Substitutions in a minibinder against a Prevotellaceae serine acetyltransferase

A tryptophan in a loop near the start of the target chain touches all three helices of a 77-residue minibinder. The target is serine acetyltransferase from Prevotellaceae, possibly a single domain of it. Every structure here is a model, and each verdict rests on a computed assessment of the interface, with no affinity measured.

Target sequence: MWITTWLDGGFHFLFWLRLSNCNNLLVGGVSRFFYQILGLKYQISIHRQTKIGYGLRIVHNGPIVINVSATIGDNVDIYQYTTIGSMFLKAAQIGNNVYIGPSVCIVEDVKIGDGVTIGAGSVIVKDVEEGCTVAGNPAKVISHKEPGRLVWRRWNREWNKYNKK

Starting binder: SSFKELIADALFEFVQYAEDKREESDDDDDDDDDEVDSALSMASSMQDFVKSNDDDLTNSEIAQFMSLFMQFFFFQQ

Backbone model:
């Protein structure tokens, strides 16, 4: 058996993406190699220098495109066919505990608040206030109830206390 | 960043991911739990090694870690 049956392709991709920023030429080189191959295999286009917090979950692999100028907080779920784009290196700034449904497009120069839920097929063309659920094209607020309700499990960064030095 | 910092972060996320997968399993298939437990044991051993060494990792040690990642992600033993 070549691949562990419980291992998601998106997580496998992200593992090598994070290691690909290592200064060591062996680790960085090997990690960049697998990051690129898995990106092609799973159709996940995320530049390795993109600012991504802990706990990003790529739920159903790609296709996914995220511009390098995007900022993604902690514990964000992202589904397939979603694009976070930019023409002028001003891609969206996405907070913590955000759910991004399948087939979502987020234009540049917008801020997505913490605990936002973005419904499938939405086109985000302006800032979204924290805790809102939005849907549609163009997206409109459809609920203020249950911020972050669809985001799976919050991951804790306790390990970083031991590794800051 | 140094290898130790990046590997510590990667192992932390891996442990959290594996624990989530164990909980996702409905407990009706103990074979999946055995695979997850094996992965957690490997990750814990690597974490302990990284924590127990104050010195920078040698190229040989780094190569051993990279080999273990390759075996785990691409080959089951």
């Amino acid at each position: 058996m070549w691949i562990t049956t419980w291992l998601d392709g998106g997580f496998h991709f992200l593992f090598w993406l994070r290691l690909s920023n290592c200064n060591n030429l062996l680790v960085g080189g090997v990690s960049r190699f697998f990051y690129q191959i898995l990106g092609l295999k799973y159709q996940i286009s995320i530049h390795r220098q993109t600012k991504i917090g802990y706990g990003l979950r790529i739920v159903h692999n790609g296709p996914i495109v995220i511009n390098v100028s995007a900022t993604i907080g902690d514990n964000v779920d992202i589904y397939q066919y979603t694009t976070i784009g930019s023409m002028f290196l001003k891609a969206a700034q996405i907070g913590n505990n955000v759910y991004i449904g399948p087939s979502v497009c987020i234009v540049e120069d917008v801020k997505i608040g913490d605990g936002v839920t973005i419904g499938a097929g939405s086109v985000i063309v302006k800032d979204v206030e924290e805790g809102c659920t939005v849907a549609g094209n163009p997206a409109k607020v459809i609920s203020h109830k249950e911020p972050g309700r669809l985001v799976w499990r919050r991951w804790n960064r306790e390990w970083n206390k031991y590794n800051k030095k | 960043s140094s290898f130790k910092e990046l590997i510590a972060d990667a192992l932390f996320e891996f442990v959290q991911y594996a624990e989530d997968k164990r909980e996702e399993s409905d407990d009706d298939d103990d074979d999946d739990d055995d695979e997850v437990d094996s992965a957690l044991s490997m990750a814990s051993s690597m974490q302990d090694f990284v924590k127990s060494n104050d010195d920078d990792l040698t190229n040989s040690e780094i190569a051993q870690f990279m080999s273990l990642f390759m075996q785990f992600f691409f080959f089951q033993q």

That tryptophan is target Trp6. The site also includes a hydrophobic helical surface (Phe11, Phe15, Trp16, Leu19), charged residues (Asp8, Arg18, Arg153) and an aromatic stretch (Trp152, Trp155, Trp159). The binder's first and third helices make most of the contacts. Each mutant is built on the baseline, meaning the best design so far, and all substitutions are in the binder.

Mutant 1 combines Phe14→His and Ile62→Ala. Phe14, in the first helix, rests against target Trp6 and Phe11, while Ile62, in the third, grazes target Asn24, Leu26 and Val27. The mutant ranks far lower and is dropped. It cannot be placed reliably on the target. A polar imidazole may be a poor replacement for a phenyl ring among aromatic neighbours, although the alanine could share the blame.

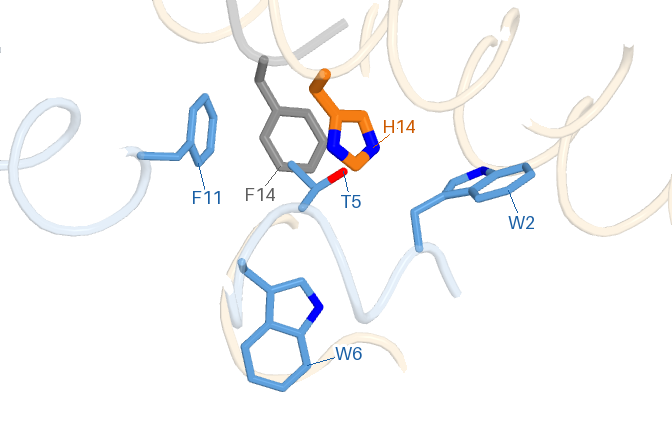
Phe14→His beside target Trp6 and Phe11, with the old side chain gray, the new one orange and target residues blue. Dashes in these pictures mark polar contacts in a single prediction; the text follows the consensus of the predictions, so the two can differ.

Mutant 2 carries Phe12→Met and Glu19→Ile in the first helix. Phe12 lies against target Asn156 and Trp159, and Glu19 has no lasting partner on the target. The pair is predicted to destabilize the complex greatly, so the baseline stays. The model settles on no trustworthy binding mode. Lost aromatic packing and a newly exposed hydrophobic side chain are both possible causes.

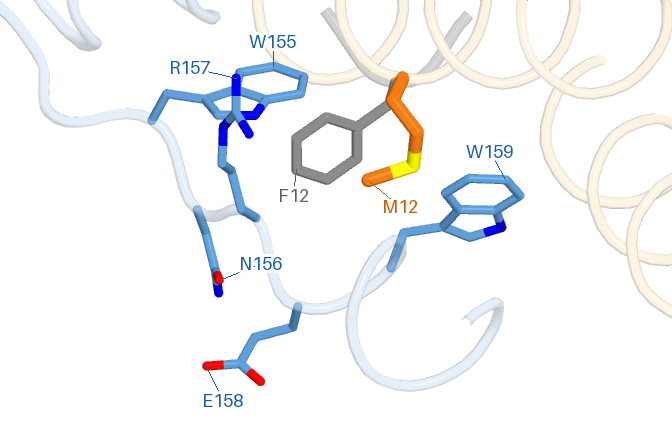
Phe12→Met with target Trp155, Asn156 and Trp159.

Mutant 3 makes Ala18→Arg and Lys21→His, further along the same helix. Ala18 just reaches target Trp6, while Lys21 leans on that ring and forms a salt bridge with target Asp8. This design ranks far worse and is discarded. Its position on the target is too uncertain to read contacts from. Arginine may crowd the tryptophan, and a shorter, mostly neutral histidine is unlikely to keep the salt bridge.

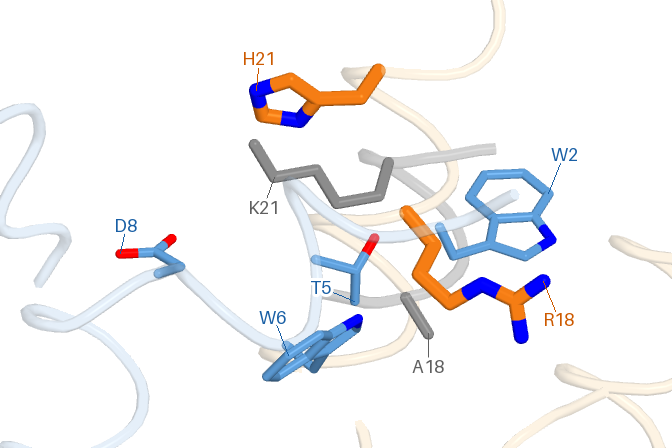
Ala18→Arg and Lys21→His near target Trp6 and Asp8.

Mutant 4 brings Leu6→Tyr and Val15→Ile to the first helix. Leu6 touches target Cys22, and Val15 makes no consistent contact. The mutant ranks higher and becomes the baseline. Binder Tyr6 sits against target Asn21 and Cys22 and hydrogen-bonds to the Asn21 backbone, while Ile15 stays off the interface. Elsewhere, binder Met70 and Phe73 gain contacts, and target Trp6 loses some. The tyrosine's added reach and hydrogen bond offer a plausible explanation, but its effect is not separated from the isoleucine's.

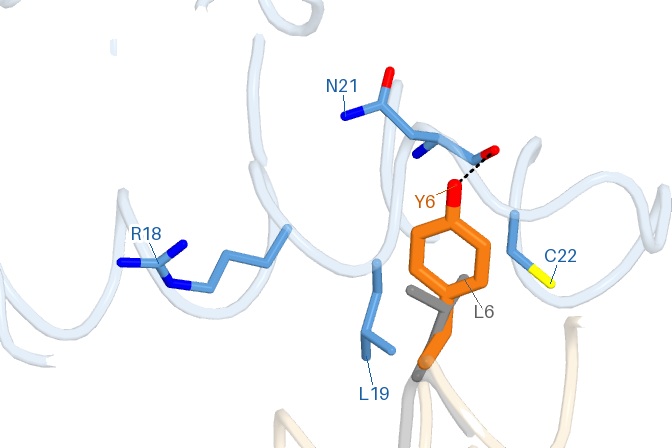
Leu6→Tyr with target Leu19, Asn21 and Cys22.

Mutant 5 pairs Phe3→Ala in the first helix with Lys51→Met in the second. Phe3 covers target Cys22 and Val27, and Lys51 lies along target Tyr162. The result is expected to be a much stronger binder, and both substitutions are kept. Ala3 now meets target Asn24, and Met51 stays on Tyr162. Binder Tyr6 gains target Leu19, and binder Phe14 gains target Phe15. Removing a bulky ring may let the first helix settle closer, and methionine may suit an aromatic neighbour without the cost of shielding a charge from water.

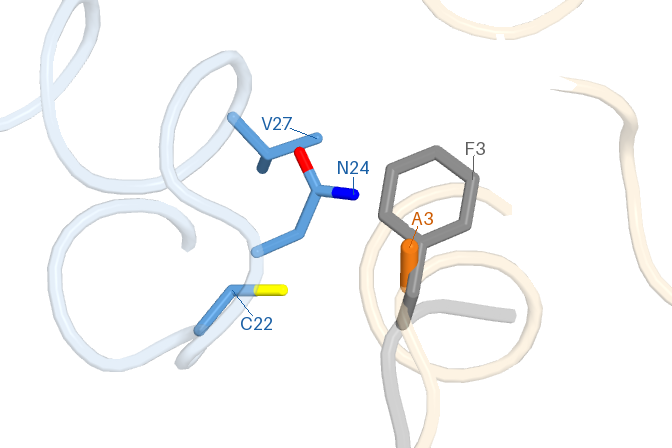
Phe3→Ala with target Cys22, Asn24 and Val27.

Mutant 6 has Ile62→Lys and Phe75→Thr. In this baseline Ile62 contacts target Leu26, while Phe75, in the binder's tail, has no regular partner. The ranking is about the same, and neither is kept. Lys62 lies against target Asn24 and Val27, and Thr75 brushes target Trp2 and Thr4. Both positions seem peripheral enough to accept polar groups.

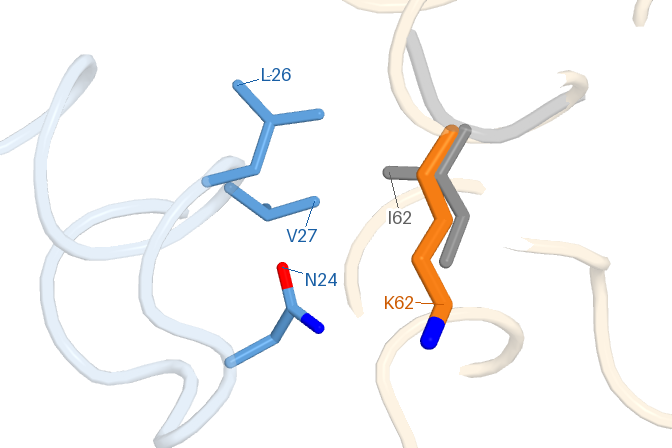
Ile62→Lys with target Asn24, Leu26 and Val27.

Mutant 7 introduces Val36→Leu in the second helix and Asp54→Glu in a loop. Val36 touches target Trp6, and Asp54 makes no stable contact with the target. Predicted stability is essentially unchanged, so the baseline stands. Leu36 still meets Trp6, although binder Ala18 and Glu35 lose it, and Glu54 remains free. The larger side chain appears only to redistribute packing around the ring.

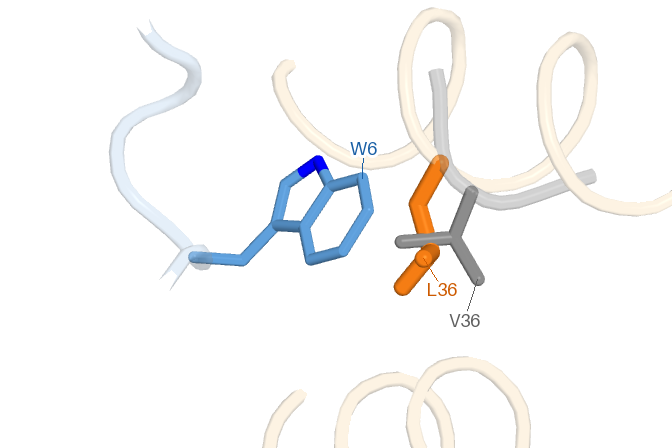
Val36→Leu beside target Trp6.

Mutant 8 combines Ile62→Val, at the contact with target Leu26, and Phe75→Leu, at the unengaged tail position. It ranks level with the baseline and is set aside. Val62 only skims target Asn24, Leu26 and Val27, and Leu75 finds no partner. As with lysine, the exact packing at binder position 62 seems to matter little.

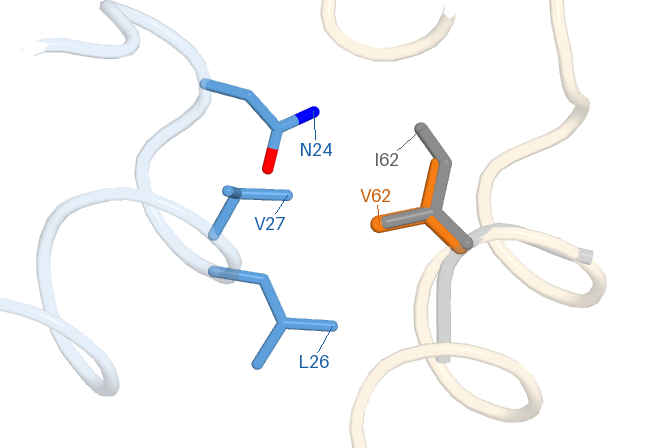
Ile62→Val with target Asn24, Leu26 and Val27.

Mutant 9 carries Glu5→Pro in the first helix and Phe69→Asp in the third. Glu5 has no persistent contact, whereas Phe69 sits on target Phe15 and Leu19. A much weaker binder is expected, and the pair is rejected. Asp69 lies against target Phe15 and Trp16 and no longer reaches Leu19, while binder Tyr6 and Phe14 lose the contacts gained in mutant 5. Burying a carboxylate on this hydrophobic surface is probably costly, though proline may also disturb the first helix.

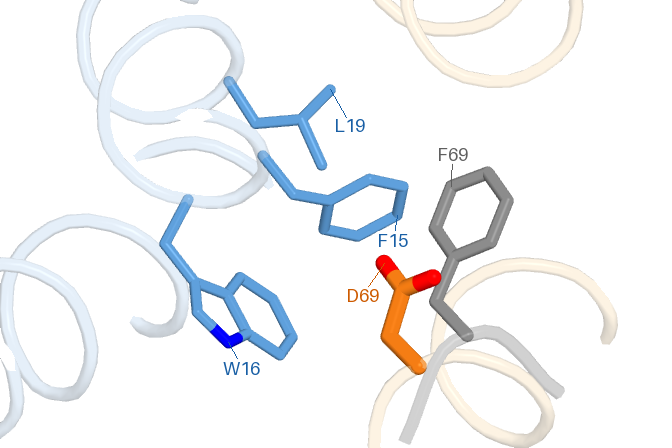
Phe69→Asp with target Phe15, Trp16 and Leu19.

Mutant 10 makes Phe72→Ile and Phe73→Met in the third helix. Both old residues hydrogen-bond through their backbones to target Thr4, and Phe73 nestles among target Leu7, Phe11, His12, Phe15 and Trp16. The pair is predicted to stabilize the complex and enters the baseline. Ile72 keeps its hydrogen bond. Met73 gives up Thr4 and Phe11 but holds the rest of the pocket, and binder Phe74 gains target Trp16. A flexible methionine may let the neighbouring ring fit more closely, but either substitution could be responsible.

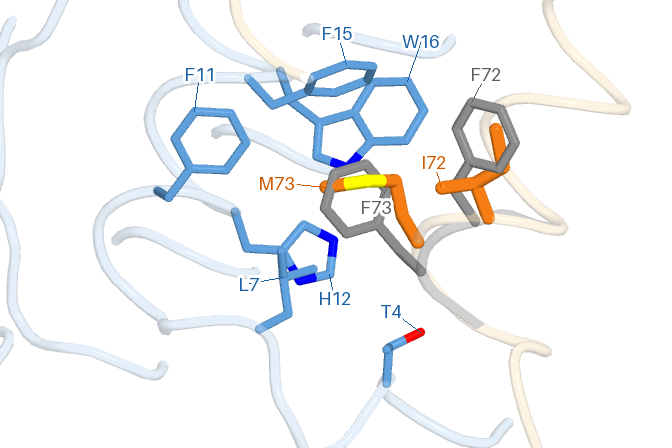
Phe72→Ile and Phe73→Met with target Thr4, Leu7, His12, Phe15 and Trp16.

Mutant 11 has Phe12→Leu and Gln16→His in the first helix. Phe12 now touches target Trp159 and Tyr162, and Gln16 touches target Trp155. The ranking hardly moves, and the baseline is retained. Leu12 meets target Tyr54, Trp159 and Asn160. His16 hydrogen-bonds to Tyr54 and contacts Trp155 and Trp159. The new contacts may simply offset the lost ring, which suggests that binder position 12 need not be aromatic, at least alongside histidine.

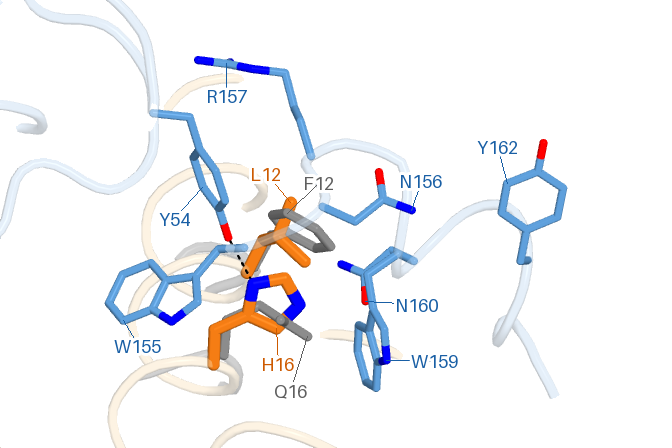
Phe12→Leu and Gln16→His with target Tyr54, Trp155, Trp159 and Tyr162.

Mutant 12 joins Gln16→His to Ser44→Glu in the second helix. Gln16 rests on target Trp155, and Ser44 is off the interface. Predicted binding is much the same, so neither carries forward. His16 keeps Trp155 but makes no hydrogen bond to target Tyr54, hinting that the bond in mutant 11 depends on the nearby leucine.

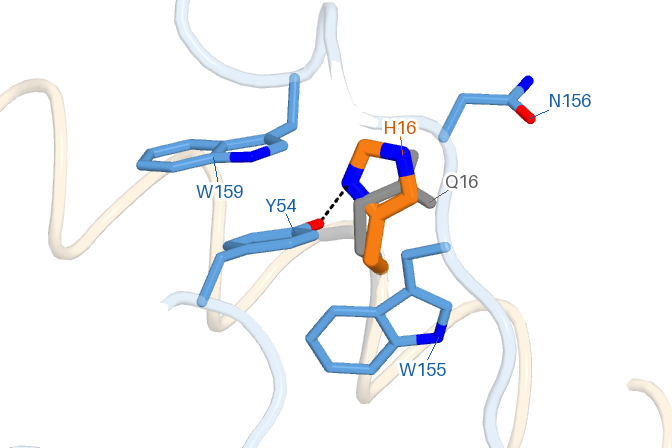
Gln16→His with target Tyr54, Trp155 and Trp159.

Mutant 13 combines Glu24→Gly in the first helix with Phe75→Leu. Glu24 lies against target Trp152 and forms a salt bridge with target Arg153, while Phe75 now grazes target Trp2. The mutant ranks about even and is not adopted. Gly24 loses both partners, and Leu75 lightly touches target Trp2 and Thr4. The salt bridge may be too exposed to water to contribute much.

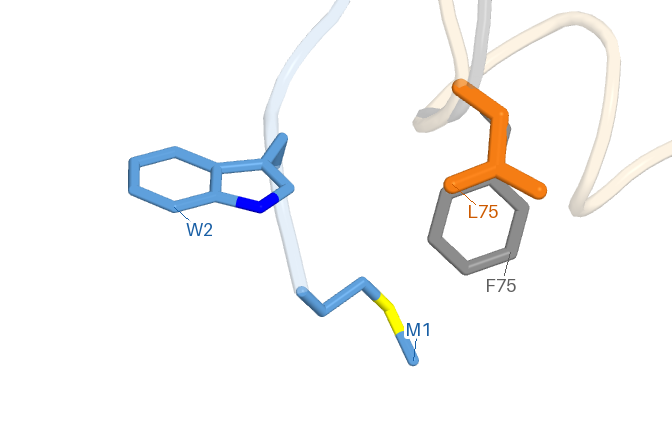
Phe75→Leu near target Met1 and Trp2.

Mutant 14 places Glu13→Asp and Tyr17→Lys in the middle of the first helix. Glu13 forms a salt bridge with target Arg18 and touches target Tyr54 and Trp155. Tyr17 fits against target Trp6, Leu7, Asp8 and Phe11, hydrogen-bonding to both the backbone and side chain of Asp8. This mutant ranks lower and is dropped. Asp13 keeps the salt bridge but leaves Tyr54. Lys17 loses Trp6 and pairs with Asp8, which binder Lys21 releases. The likely cost is the tyrosine's packing and hydrogen bonds, traded for a salt bridge that merely changes hands, though the aspartate may contribute.

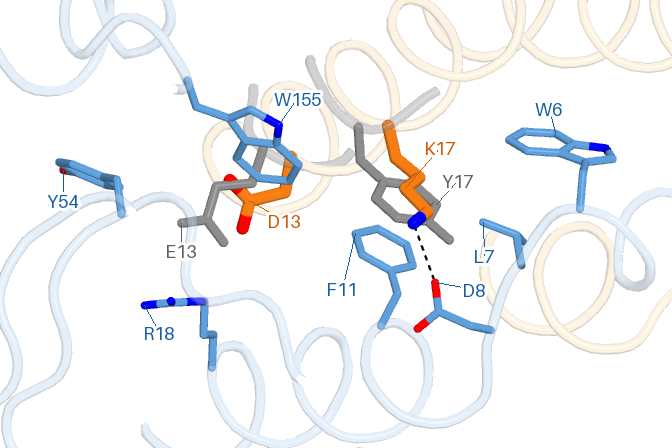
Glu13→Asp and Tyr17→Lys with target Trp6, Asp8, Phe11, Arg18 and Tyr54.

Mutant 15 alters the tail with Gln76→Asn and Gln77→Trp. Gln76 contacts target Thr4, and Gln77 just reaches target Trp2. No real change in stability is predicted, and the baseline stays. Neither new residue holds on to the target, so the tail is probably too mobile to make use of a large ring.

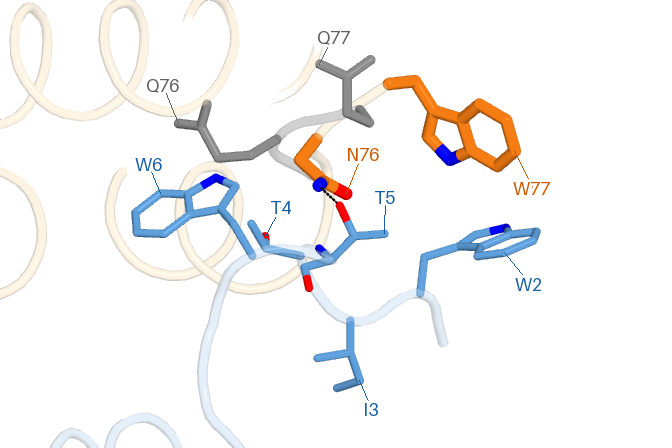
Gln76→Asn and Gln77→Trp near target Trp2, Ile3 and Thr4.

Mutant 16 makes Glu13→Ala and Glu24→Trp, replacing the salt-bridge partners of target Arg18 and Arg153, respectively. It ranks alongside the baseline and is not kept. Both bridges disappear, leaving Ala13 on target Trp155 and Trp24 on target Trp152. Unless the new ring compensates, Glu13 appears dispensable, which points toward the tyrosine substitution as the trouble in mutant 14.

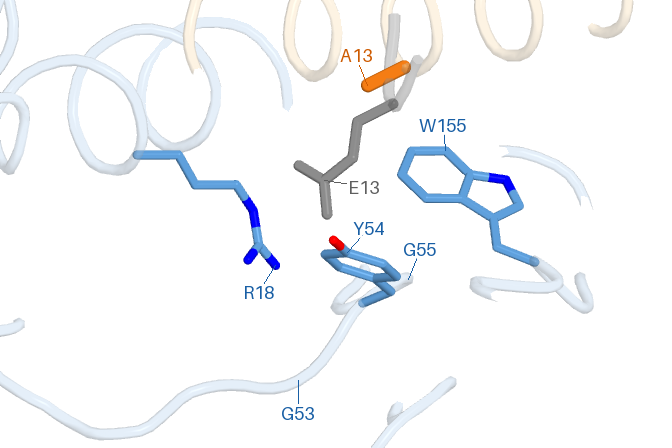
Glu13→Ala with target Arg18, Tyr54 and Trp155.

Mutant 17 pairs Asp20→Ala in the first helix with Glu35→Pro in the second. Asp20 lies against target Arg153, and Glu35 skims target Thr5 and Trp6. The expected binding strength is similar, and the baseline holds. Ala20 shifts to target Trp152, and Pro35 rests on Trp6. Proline may be tolerated because it falls near the start of its helix.

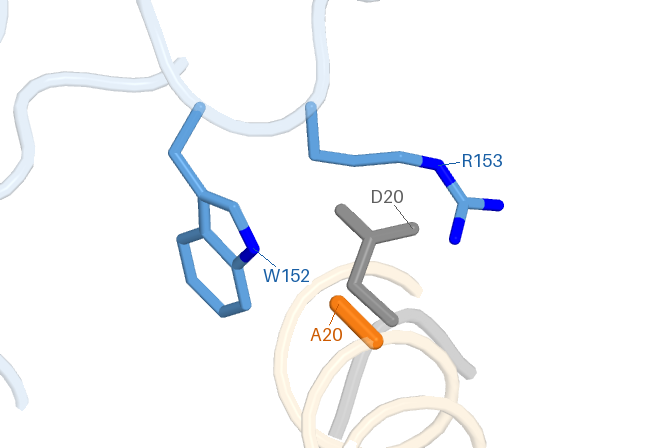
Asp20→Ala with target Trp152 and Arg153.

The best design overall is mutant 10, which carries Phe3→Ala, Leu6→Tyr, Val15→Ile, Lys51→Met, Phe72→Ile and Phe73→Met. It ranks far higher than the starting binder, and its interface is predicted with confidence.

Final binder: SSAKEYIADALFEFIQYAEDKREESDDDDDDDDDEVDSALSMASSMQDFVMSNDDDLTNSEIAQFMSLFMQIMFFQQ

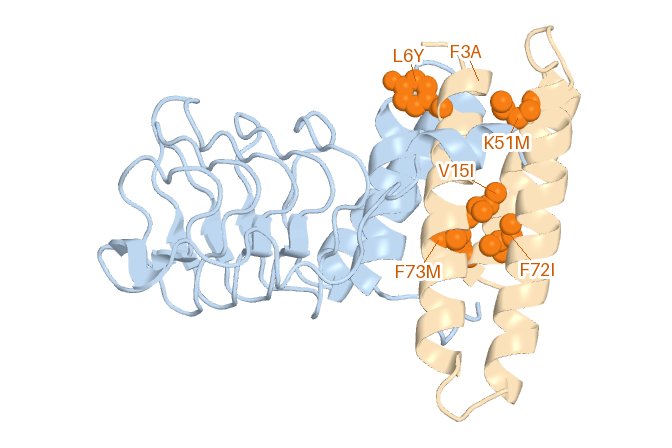
The whole final complex, with the target pale blue, the binder pale orange and side chains that differ from the start as orange spheres.

The predictions favor a binder that covers the target's hydrophobic surface with two helices. On the first, they favor aromatic Phe14 and Tyr17 against target Trp6 and Phe11, with Tyr17 and Lys21 also engaging target Asp8. They also favor small residues at binder positions 3 and 18, and a tyrosine at position 6 that reaches the backbone of target Asn21. On the third helix, they favor hydrophobic side chains: Phe69 on target Phe15 and Leu19, and Met70, Met73 and Phe74 around target Trp16. Because the substitutions come in pairs, each single-position preference is an inference.

The changes to avoid are those found in the lower-ranking mutants, chiefly polar or charged replacements for the rings at binder positions 14, 17 and 69, and bulk at position 18 combined with loss of Lys21. Proline at position 5 and the pairing of Met12 with Ile19 are also suspect. Binder position 62, the tail and the acidic residues facing target Arg18 and Arg153 accept varied side chains with little predicted gain or loss.